Scientist: The target is a bacterial 2-iminobutanoate/2-iminopropanoate deaminase: MKNIKITCKNAPKAIGPYSHAVEASGKLLFVSGQLPVDPKTNKFVARGIVEQTQQALMNAKAILKTAGYELTDICKTTVFLSDIQNFTAMNQVYAEILGEVNPARSAFEVANLPLGALVEIELIASK

The starting nanobody, numbered sequentially along its chain, is: QVQLQESGGGLVQAGGSLRLSCKASGIILSRAINTWYRQAPGKERELVALIDNRGRPHTVDSVKGRFTISRDNVQNTVYLEMNNLKPEDTAVYYCNARDLSTWKQYWGQGTQVTVSS

Predicted complex (target, then binder):
């Protein structure tokens, strides 16, 4: 089943690497929120928002591959930030990896993340 | 029309320094995310450093402490100061600007950096 991107002319323009909505009717995969933990060392990536976003998305990609899904199957993401000032840097890294997929997305600041992380990313895929 | 022009590349010995410049026209860089990418032969293009619209710099771990990104808003120019260069830094370096109001991104044509041992 193919994910269908929805654009609504009567809603605010989607300025960013996301769609107004994604209609999905395939087999659902729910991916737990990914923290920026290096799977080779099983240690937290104690670096800046660029490296942490890269690691979180690489972890999600590996999980997708294990389940027989691809990045293009992602229909929804949720990005948790410990500091909203990191949004634009996170957004550039996110766009490099997911900017042609354009899932539906929420991104916002939370009080704290596990391990003192700057970012955590959960997602839903459908095919 | 948006144009990004990189300059400052060249041949340098290991341990040396270079300063790359990316001068923009047709886009205001302080209203964009400004990113330096590099691509070595046979490898995928990789993010090296970015500076956001508020002027906050970020660098990847492999160049942290050696490379510094900065922006001159008056000259509408982004810089990459590269110190203690290593042969593995050899690549074509590309300037990227992503307009925050349209989400469109723009690329320069690249400047070659070659670090000899």
């Amino acid at each position: 089943m193919k994910n269908i991107k929805i654009t609504c002319k009567n809603a605010p323009k989607a300025i960013g690497p996301y769609s107004h909505a994604v209609e999905a009717s395939g087999k659902l995969l729910f991916v737990s929120g990914q923290l920026p933990v290096d799977p080779k060392t099983n240690k937290f990536v104690a670096r800046g928002i660029v490296e942490q976003t890269q690691q979180a998305l690489m972890n999600a990609k590996a999980i997708l591959k294990t389940a027989g899904y691809e990045l293009t199957d992602i229909c929804k993401t949720t990005v948790f930030l410990s500091d909203i000032q990191n949004f634009t840097a996170m957004n550039q890294v996110y766009a490099e990896i997911l900017g042609e997929v354009n899932p539906a997305r929420s991104a916002f600041e939370v009080a704290n993340l596990p391990l003192g992380a700057l970012v955590e990313i959960e997602l839903i895929a459908s095919k | 029309q948006v144009q990004l022009q990189e300059s400052g590349g060249g041949l340098v010995q290991a341990g040396g320094s270079l300063r790359l410049s990316c001068k923009a026209s047709g886009i205001i860089l302080s209203r964009a995310i400004n990113t330096w990418y590099r691509q070595a032969p046979g490898k995928e293009r990789e993010l090296v450093a970015l500076i956001d619209n508020r002027g906050r710099p970020h660098t990847v771990d492999s160049v942290k402490g050696r490379f510094t990104i900065s922006r001159d808003n008056v000259q509408n120019t982004v810089y990459l100061e590269m110190n203690n260069l290593k042969p593995e830094d050899t690549a074509v370096y590309y300037c990227n600007a992503r307009d925050l109001s349209t989400w469109k991104q723009y690329w320069g044509q690249g400047t070659q950096v070659t670090v000899s041992s």

Colleague: All the structures and binding effects here are predicted rather than measured.

Scientist: Would changing binder Thr35 to Ser, in CDR1, make it bind better or worse?

Colleague: Far worse, by prediction. Thr35 only grazes target Gln92, yet the mutant has no reliable binding pose. That contact hardly explains it; perhaps the lost methyl supports the binder's own structure.

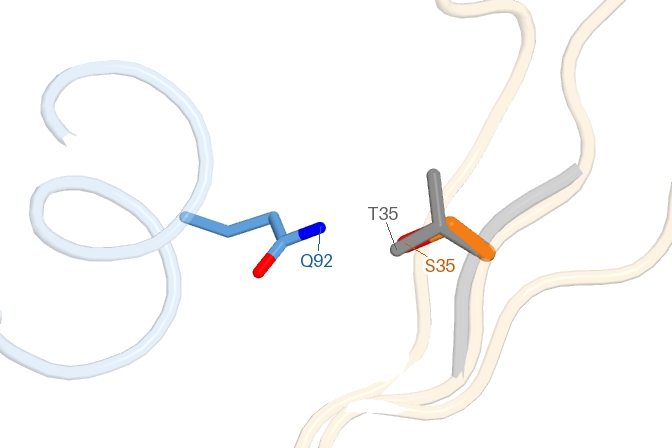
Thr35 to Ser overlaid on the template's pose near target Gln92, with the old side chain gray, the new one orange and target residues blue. Here and below, any dashes link polar atoms that lie close in one sampled model; a bond that most other predictions lack is treated as absent in the text.

Scientist: How do Leu50 to Val and His58 to Lys, both in CDR2, affect the bound state?

Colleague: It is predicted to be greatly destabilised. Leu50 rests against target Ala89 and Gln92, and His58 against Ala89, but the mutant finds no convincing placement. Either the shorter valine or the charged lysine might fit this helix poorly.

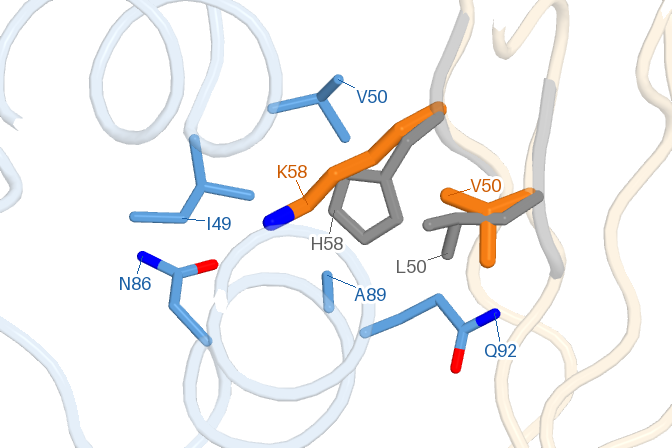
Leu50 to Val and His58 to Lys overlaid on the template's pose, near target Val50, Ala89 and Gln92.

Scientist: What happens to affinity with Trp103 to Val, in CDR3?

Colleague: Predicted affinity falls sharply. The tryptophan covers target Gly16, Pro17, Asn91 and Ala95, bridging a loop and a helix. Valine is probably too small to span them, and no dependable pose remains.

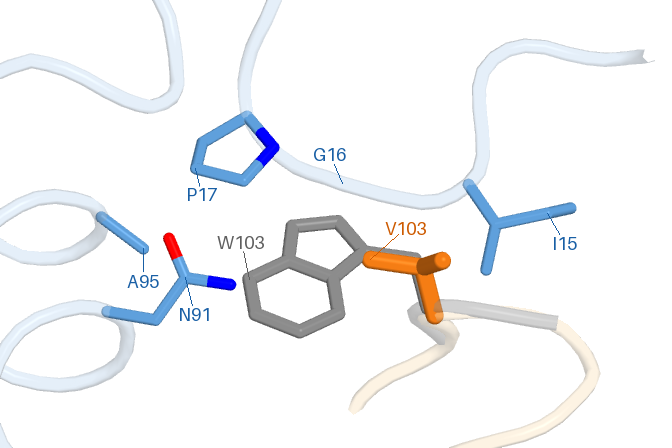
Trp103 to Val overlaid on the template's pose, near target Gly16, Pro17, Asn91 and Ala95.

Scientist: Does His58 to Glu, with Thr102 to Asp in CDR3, improve affinity?

Colleague: No, computed affinity drops steeply, and the pose becomes uncertain. His58 lies against target Ala89, while Thr102 just brushes target Ile15. Carboxylates may be unwelcome beside these nonpolar residues, though the two effects can't be separated.

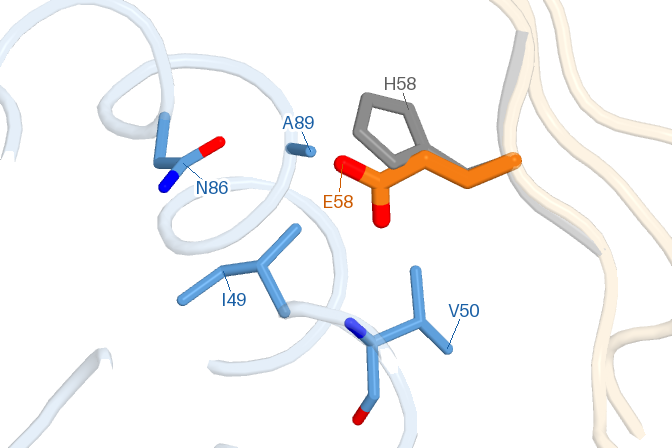
His58 to Glu overlaid on the template's pose, near target Ile49, Val50 and Ala89.

Scientist: Is Thr102 to Leu affinity-enhancing, reducing or neutral?

Colleague: Strongly reducing in the prediction. A nonpolar replacement also leaves no credible pose. The threonine's faint contact with target Ile15 doesn't account for that; it may help shape CDR3.

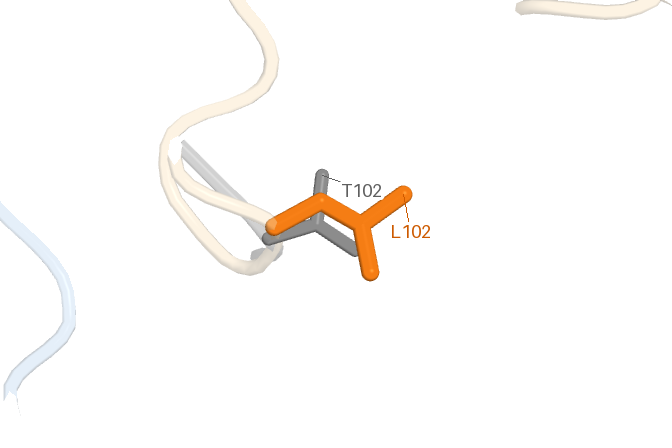
Thr102 to Leu overlaid on the template's pose, with no target residue close enough to draw.

Scientist: Any binding penalty from Ser101 to Tyr, next door?

Colleague: Yes, a large predicted penalty. Ser101 also skims target Ile15, and with the aromatic ring there the binder has no settled placement. The contacts leave the cause unclear.

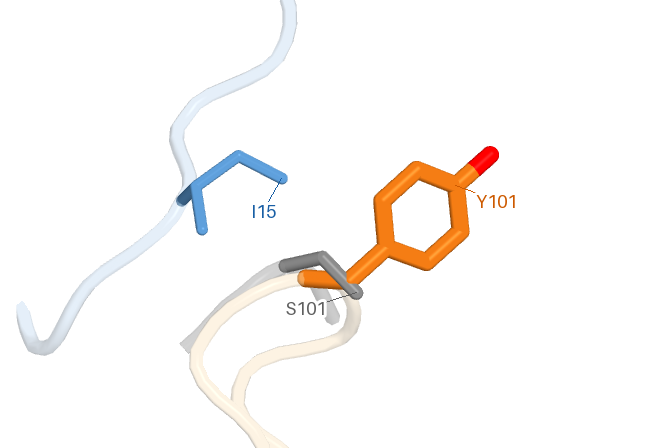
Ser101 to Tyr overlaid on the template's pose, near target Ile15.

Scientist: Would Ile33 to Thr, in CDR1, bind better or worse?

Colleague: Better, by prediction, so this mutant becomes the template. Both side chains sit against target Thr88 and Gln92. Threonine keeps the branched shape while being smaller and more polar, which plausibly suits those polar neighbours.

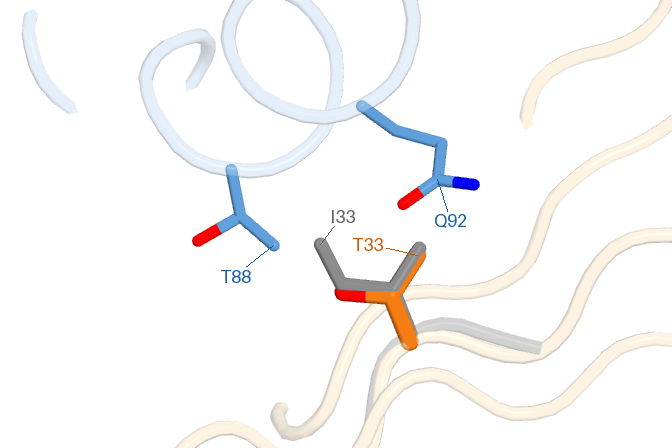
Ile33 to Thr beside target Thr88 and Gln92.

Scientist: What do Leu50 to Phe and Ser101 to Gln do to the bound state?

Colleague: They destabilise it severely in the model. Leu50's fit against target Ala89 and Gln92, and Ser101's light touch on Ile15, give way to an unreliable pose. Phenylalanine may crowd the helix, but glutamine could also be responsible.

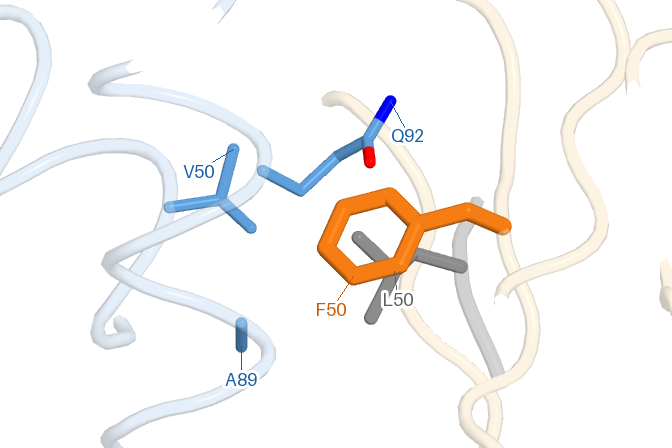
Leu50 to Phe near target Val50, Ala89 and Gln92.

Scientist: What happens to affinity with Asn53 to Asp and His58 to Tyr, both in CDR2?

Colleague: Predicted affinity rises, and both changes enter the template. His58 contacts target Ile49 and Ala89; tyrosine keeps those, adds Val50, and hydrogen-bonds to the backbone of Ile49 and Val50. Asn53 grazes target Thr88, whereas aspartate has no lasting contact.

Elsewhere, binder Val60 gains target Val50, binder Arg56 loses its hydrogen bond to the target Gln85 backbone, and binder Trp103 leaves target Ala95. Tyrosine's reach may help, but neither change is tested alone.

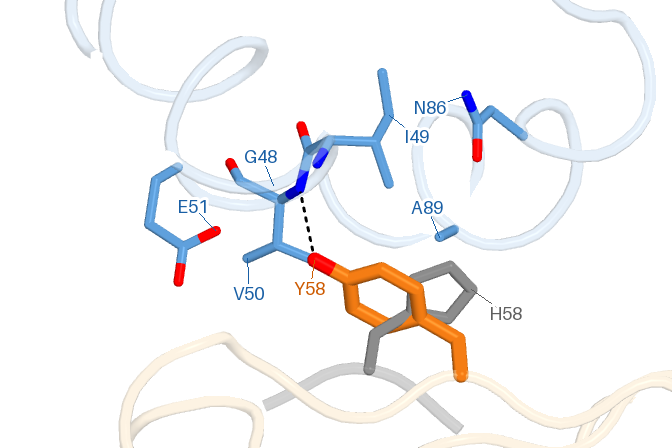
His58 to Tyr near target Ile49, Val50 and Ala89.

Scientist: Do Leu100 to Phe and Trp103 to Asn, in CDR3, improve affinity?

Colleague: No, predicted affinity drops. Phe100 presses on target Ile15, which leucine only brushes, and binder Asn96 gains a hydrogen bond to target Gln92. But Asn103 keeps only target Gly16, giving up Pro17 and Asn91. Losing the broad ring probably outweighs the gains.

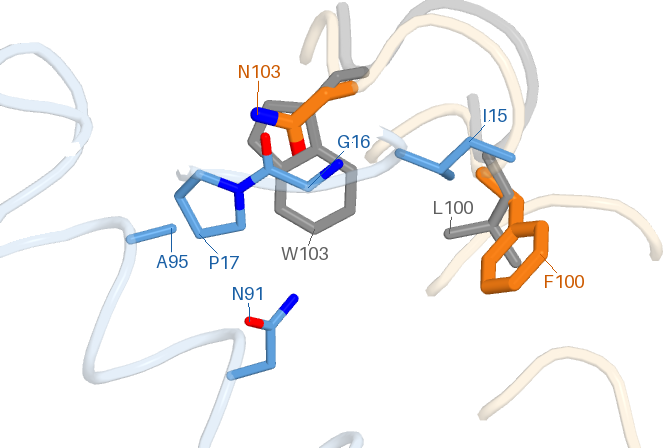
Leu100 to Phe and Trp103 to Asn near target Ile15, Gly16, Pro17 and Asn91.

Scientist: How would you categorise Ser101 to Arg?

Colleague: About neutral for predicted affinity, so the template stays. Like serine, arginine hardly meets target Ile15. Binder Tyr58 picks up target Gly48 and binder Asn96 hydrogen-bonds to target Gln92, without net benefit. Since arginine is tolerated, size alone seems not to explain the earlier results here.

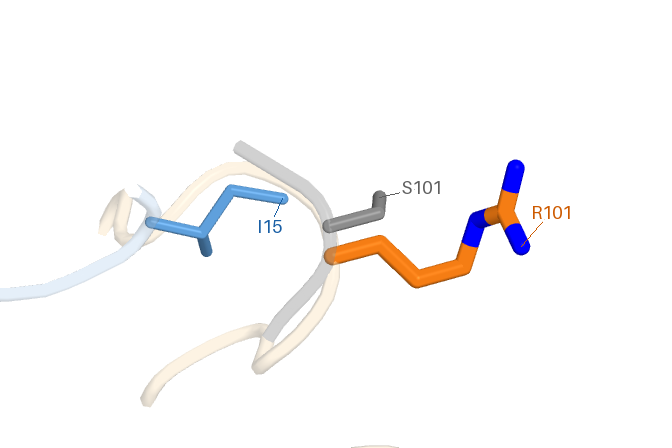
Ser101 to Arg near target Ile15.

Scientist: Any penalty from Thr35 to Tyr with Leu100 to Tyr?

Colleague: Yes, a heavy one is predicted, with no trustworthy pose. The original residues make only glancing contact with target Gln92 and Ile15, respectively. Position 35 may need threonine's particular shape, given the serine result, though Tyr100 could contribute.

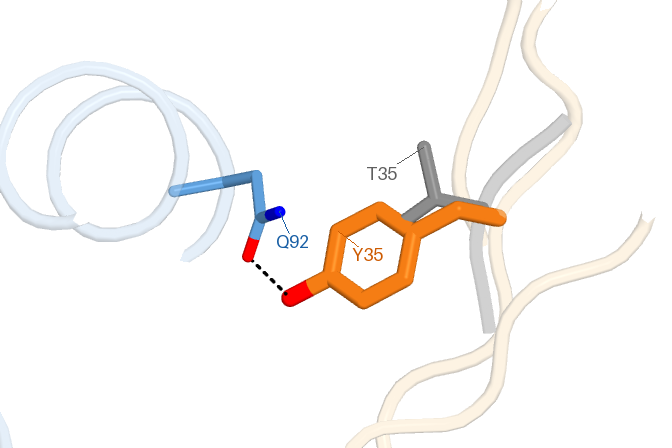
Thr35 to Tyr near target Gln92.

Scientist: Would Asn96 to Gln with Arg98 to Tyr, in CDR3, bind better or worse?

Colleague: Far worse, as modelled, and the placement becomes doubtful. Arg98 hydrogen-bonds to target Gln92, which Asn96 lightly touches. Swapping a flexible donor for a rigid ring, or lengthening the amide, could upset that polar arrangement.

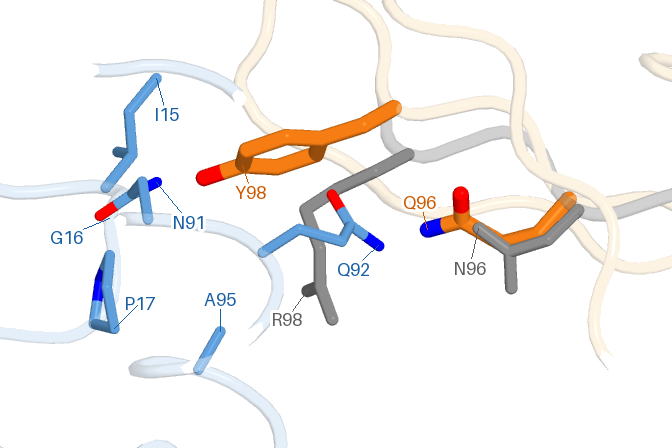
Asn96 to Gln and Arg98 to Tyr near target Asn91, Gln92 and Ala95.

Scientist: How do Arg56 to Asn and Tyr58 to Leu, in CDR2, affect the bound state?

Colleague: It is predicted to be stabilised, and both changes join the template. Arg56 leans on target Gln85, while asparagine has no consistent partner. Leu58 gives up tyrosine's backbone hydrogen bonds and only skims target Ile49, Val50 and Ala89. The contacts don't explain the gain, and neither change can take sole credit.

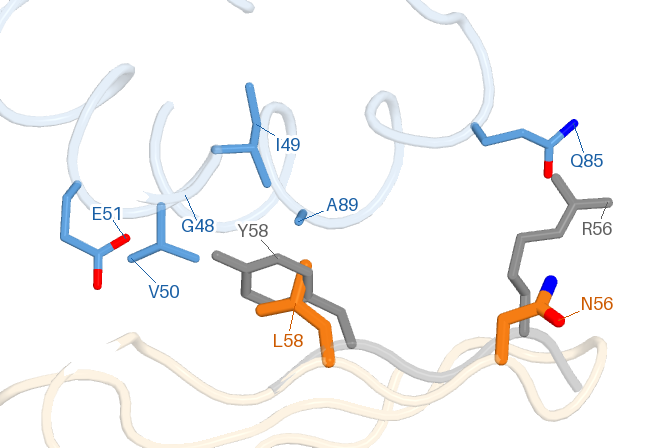
Arg56 to Asn and Tyr58 to Leu near target Ile49, Val50, Gln85 and Ala89.

Scientist: What happens to affinity with Leu58 to Tyr and Trp103 to Tyr?

Colleague: Predicted affinity falls. In place of leucine's light contacts, Tyr58 lies against target Gly48, Ile49 and Val50, hydrogen-bonding to the backbone of the latter two and to Glu51. Tyr103 keeps target Gly16 and Pro17, adds Ile15, and hydrogen-bonds to Asn91 where tryptophan packs. The extra bonds may not repay the cost of stripping water from polar groups, but the contacts don't settle it.

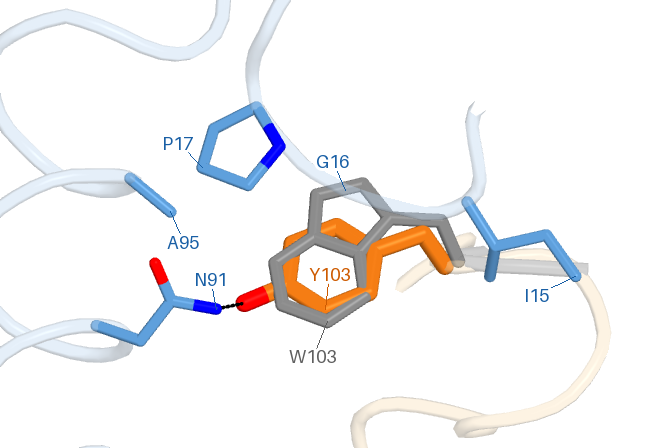
Trp103 to Tyr near target Ile15, Gly16, Pro17 and Asn91.

Scientist: Which design is best overall?

Colleague: The template carrying Ile33 to Thr, Asn53 to Asp, Arg56 to Asn and His58 to Leu. It is predicted to bind far better than the starting nanobody, with a confidently modelled interface.

Its sequence is: QVQLQESGGGLVQAGGSLRLSCKASGIILSRATNTWYRQAPGKERELVALIDDRGNPLTVDSVKGRFTISRDNVQNTVYLEMNNLKPEDTAVYYCNARDLSTWKQYWGQGTQVTVSS

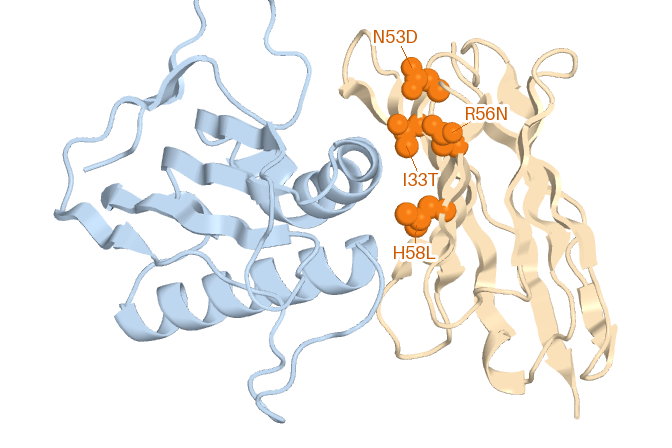
The final complex, with the target pale blue, the binder pale orange and side chains differing from the start as orange spheres.

Scientist: So what does this target want from a binder?

Colleague: The predictions favor a broad aromatic, binder Trp103, over target Gly16, Pro17 and Asn91. They favor hydrogen-bonding partners for target Gln92, supplied by binder Tyr37, Asn96 and Arg98, with Tyr37 also bonding to target Glu96.

Small polar side chains, binder Thr33 and Asp52, meet target Thr88. Aliphatic ones cover the nonpolar spots: binder Leu50 on target Ala89, and binder Leu47 and Val60 on target Val50. Binder Asp61 rests on target Arg47 and bonds through its backbone to target Glu51, despite their like charges. Of these positions, only 33 and 103 are changed in isolation.

In the binder, the predictions favor keeping Thr35 and Thr102 despite their slight contacts, and avoiding a smaller residue at 103 or a ring at 101. On evidence from paired changes only, they also discourage resizing Leu50 or putting a charge at 58, where leucine serves in the best design without tyrosine's hydrogen bonds.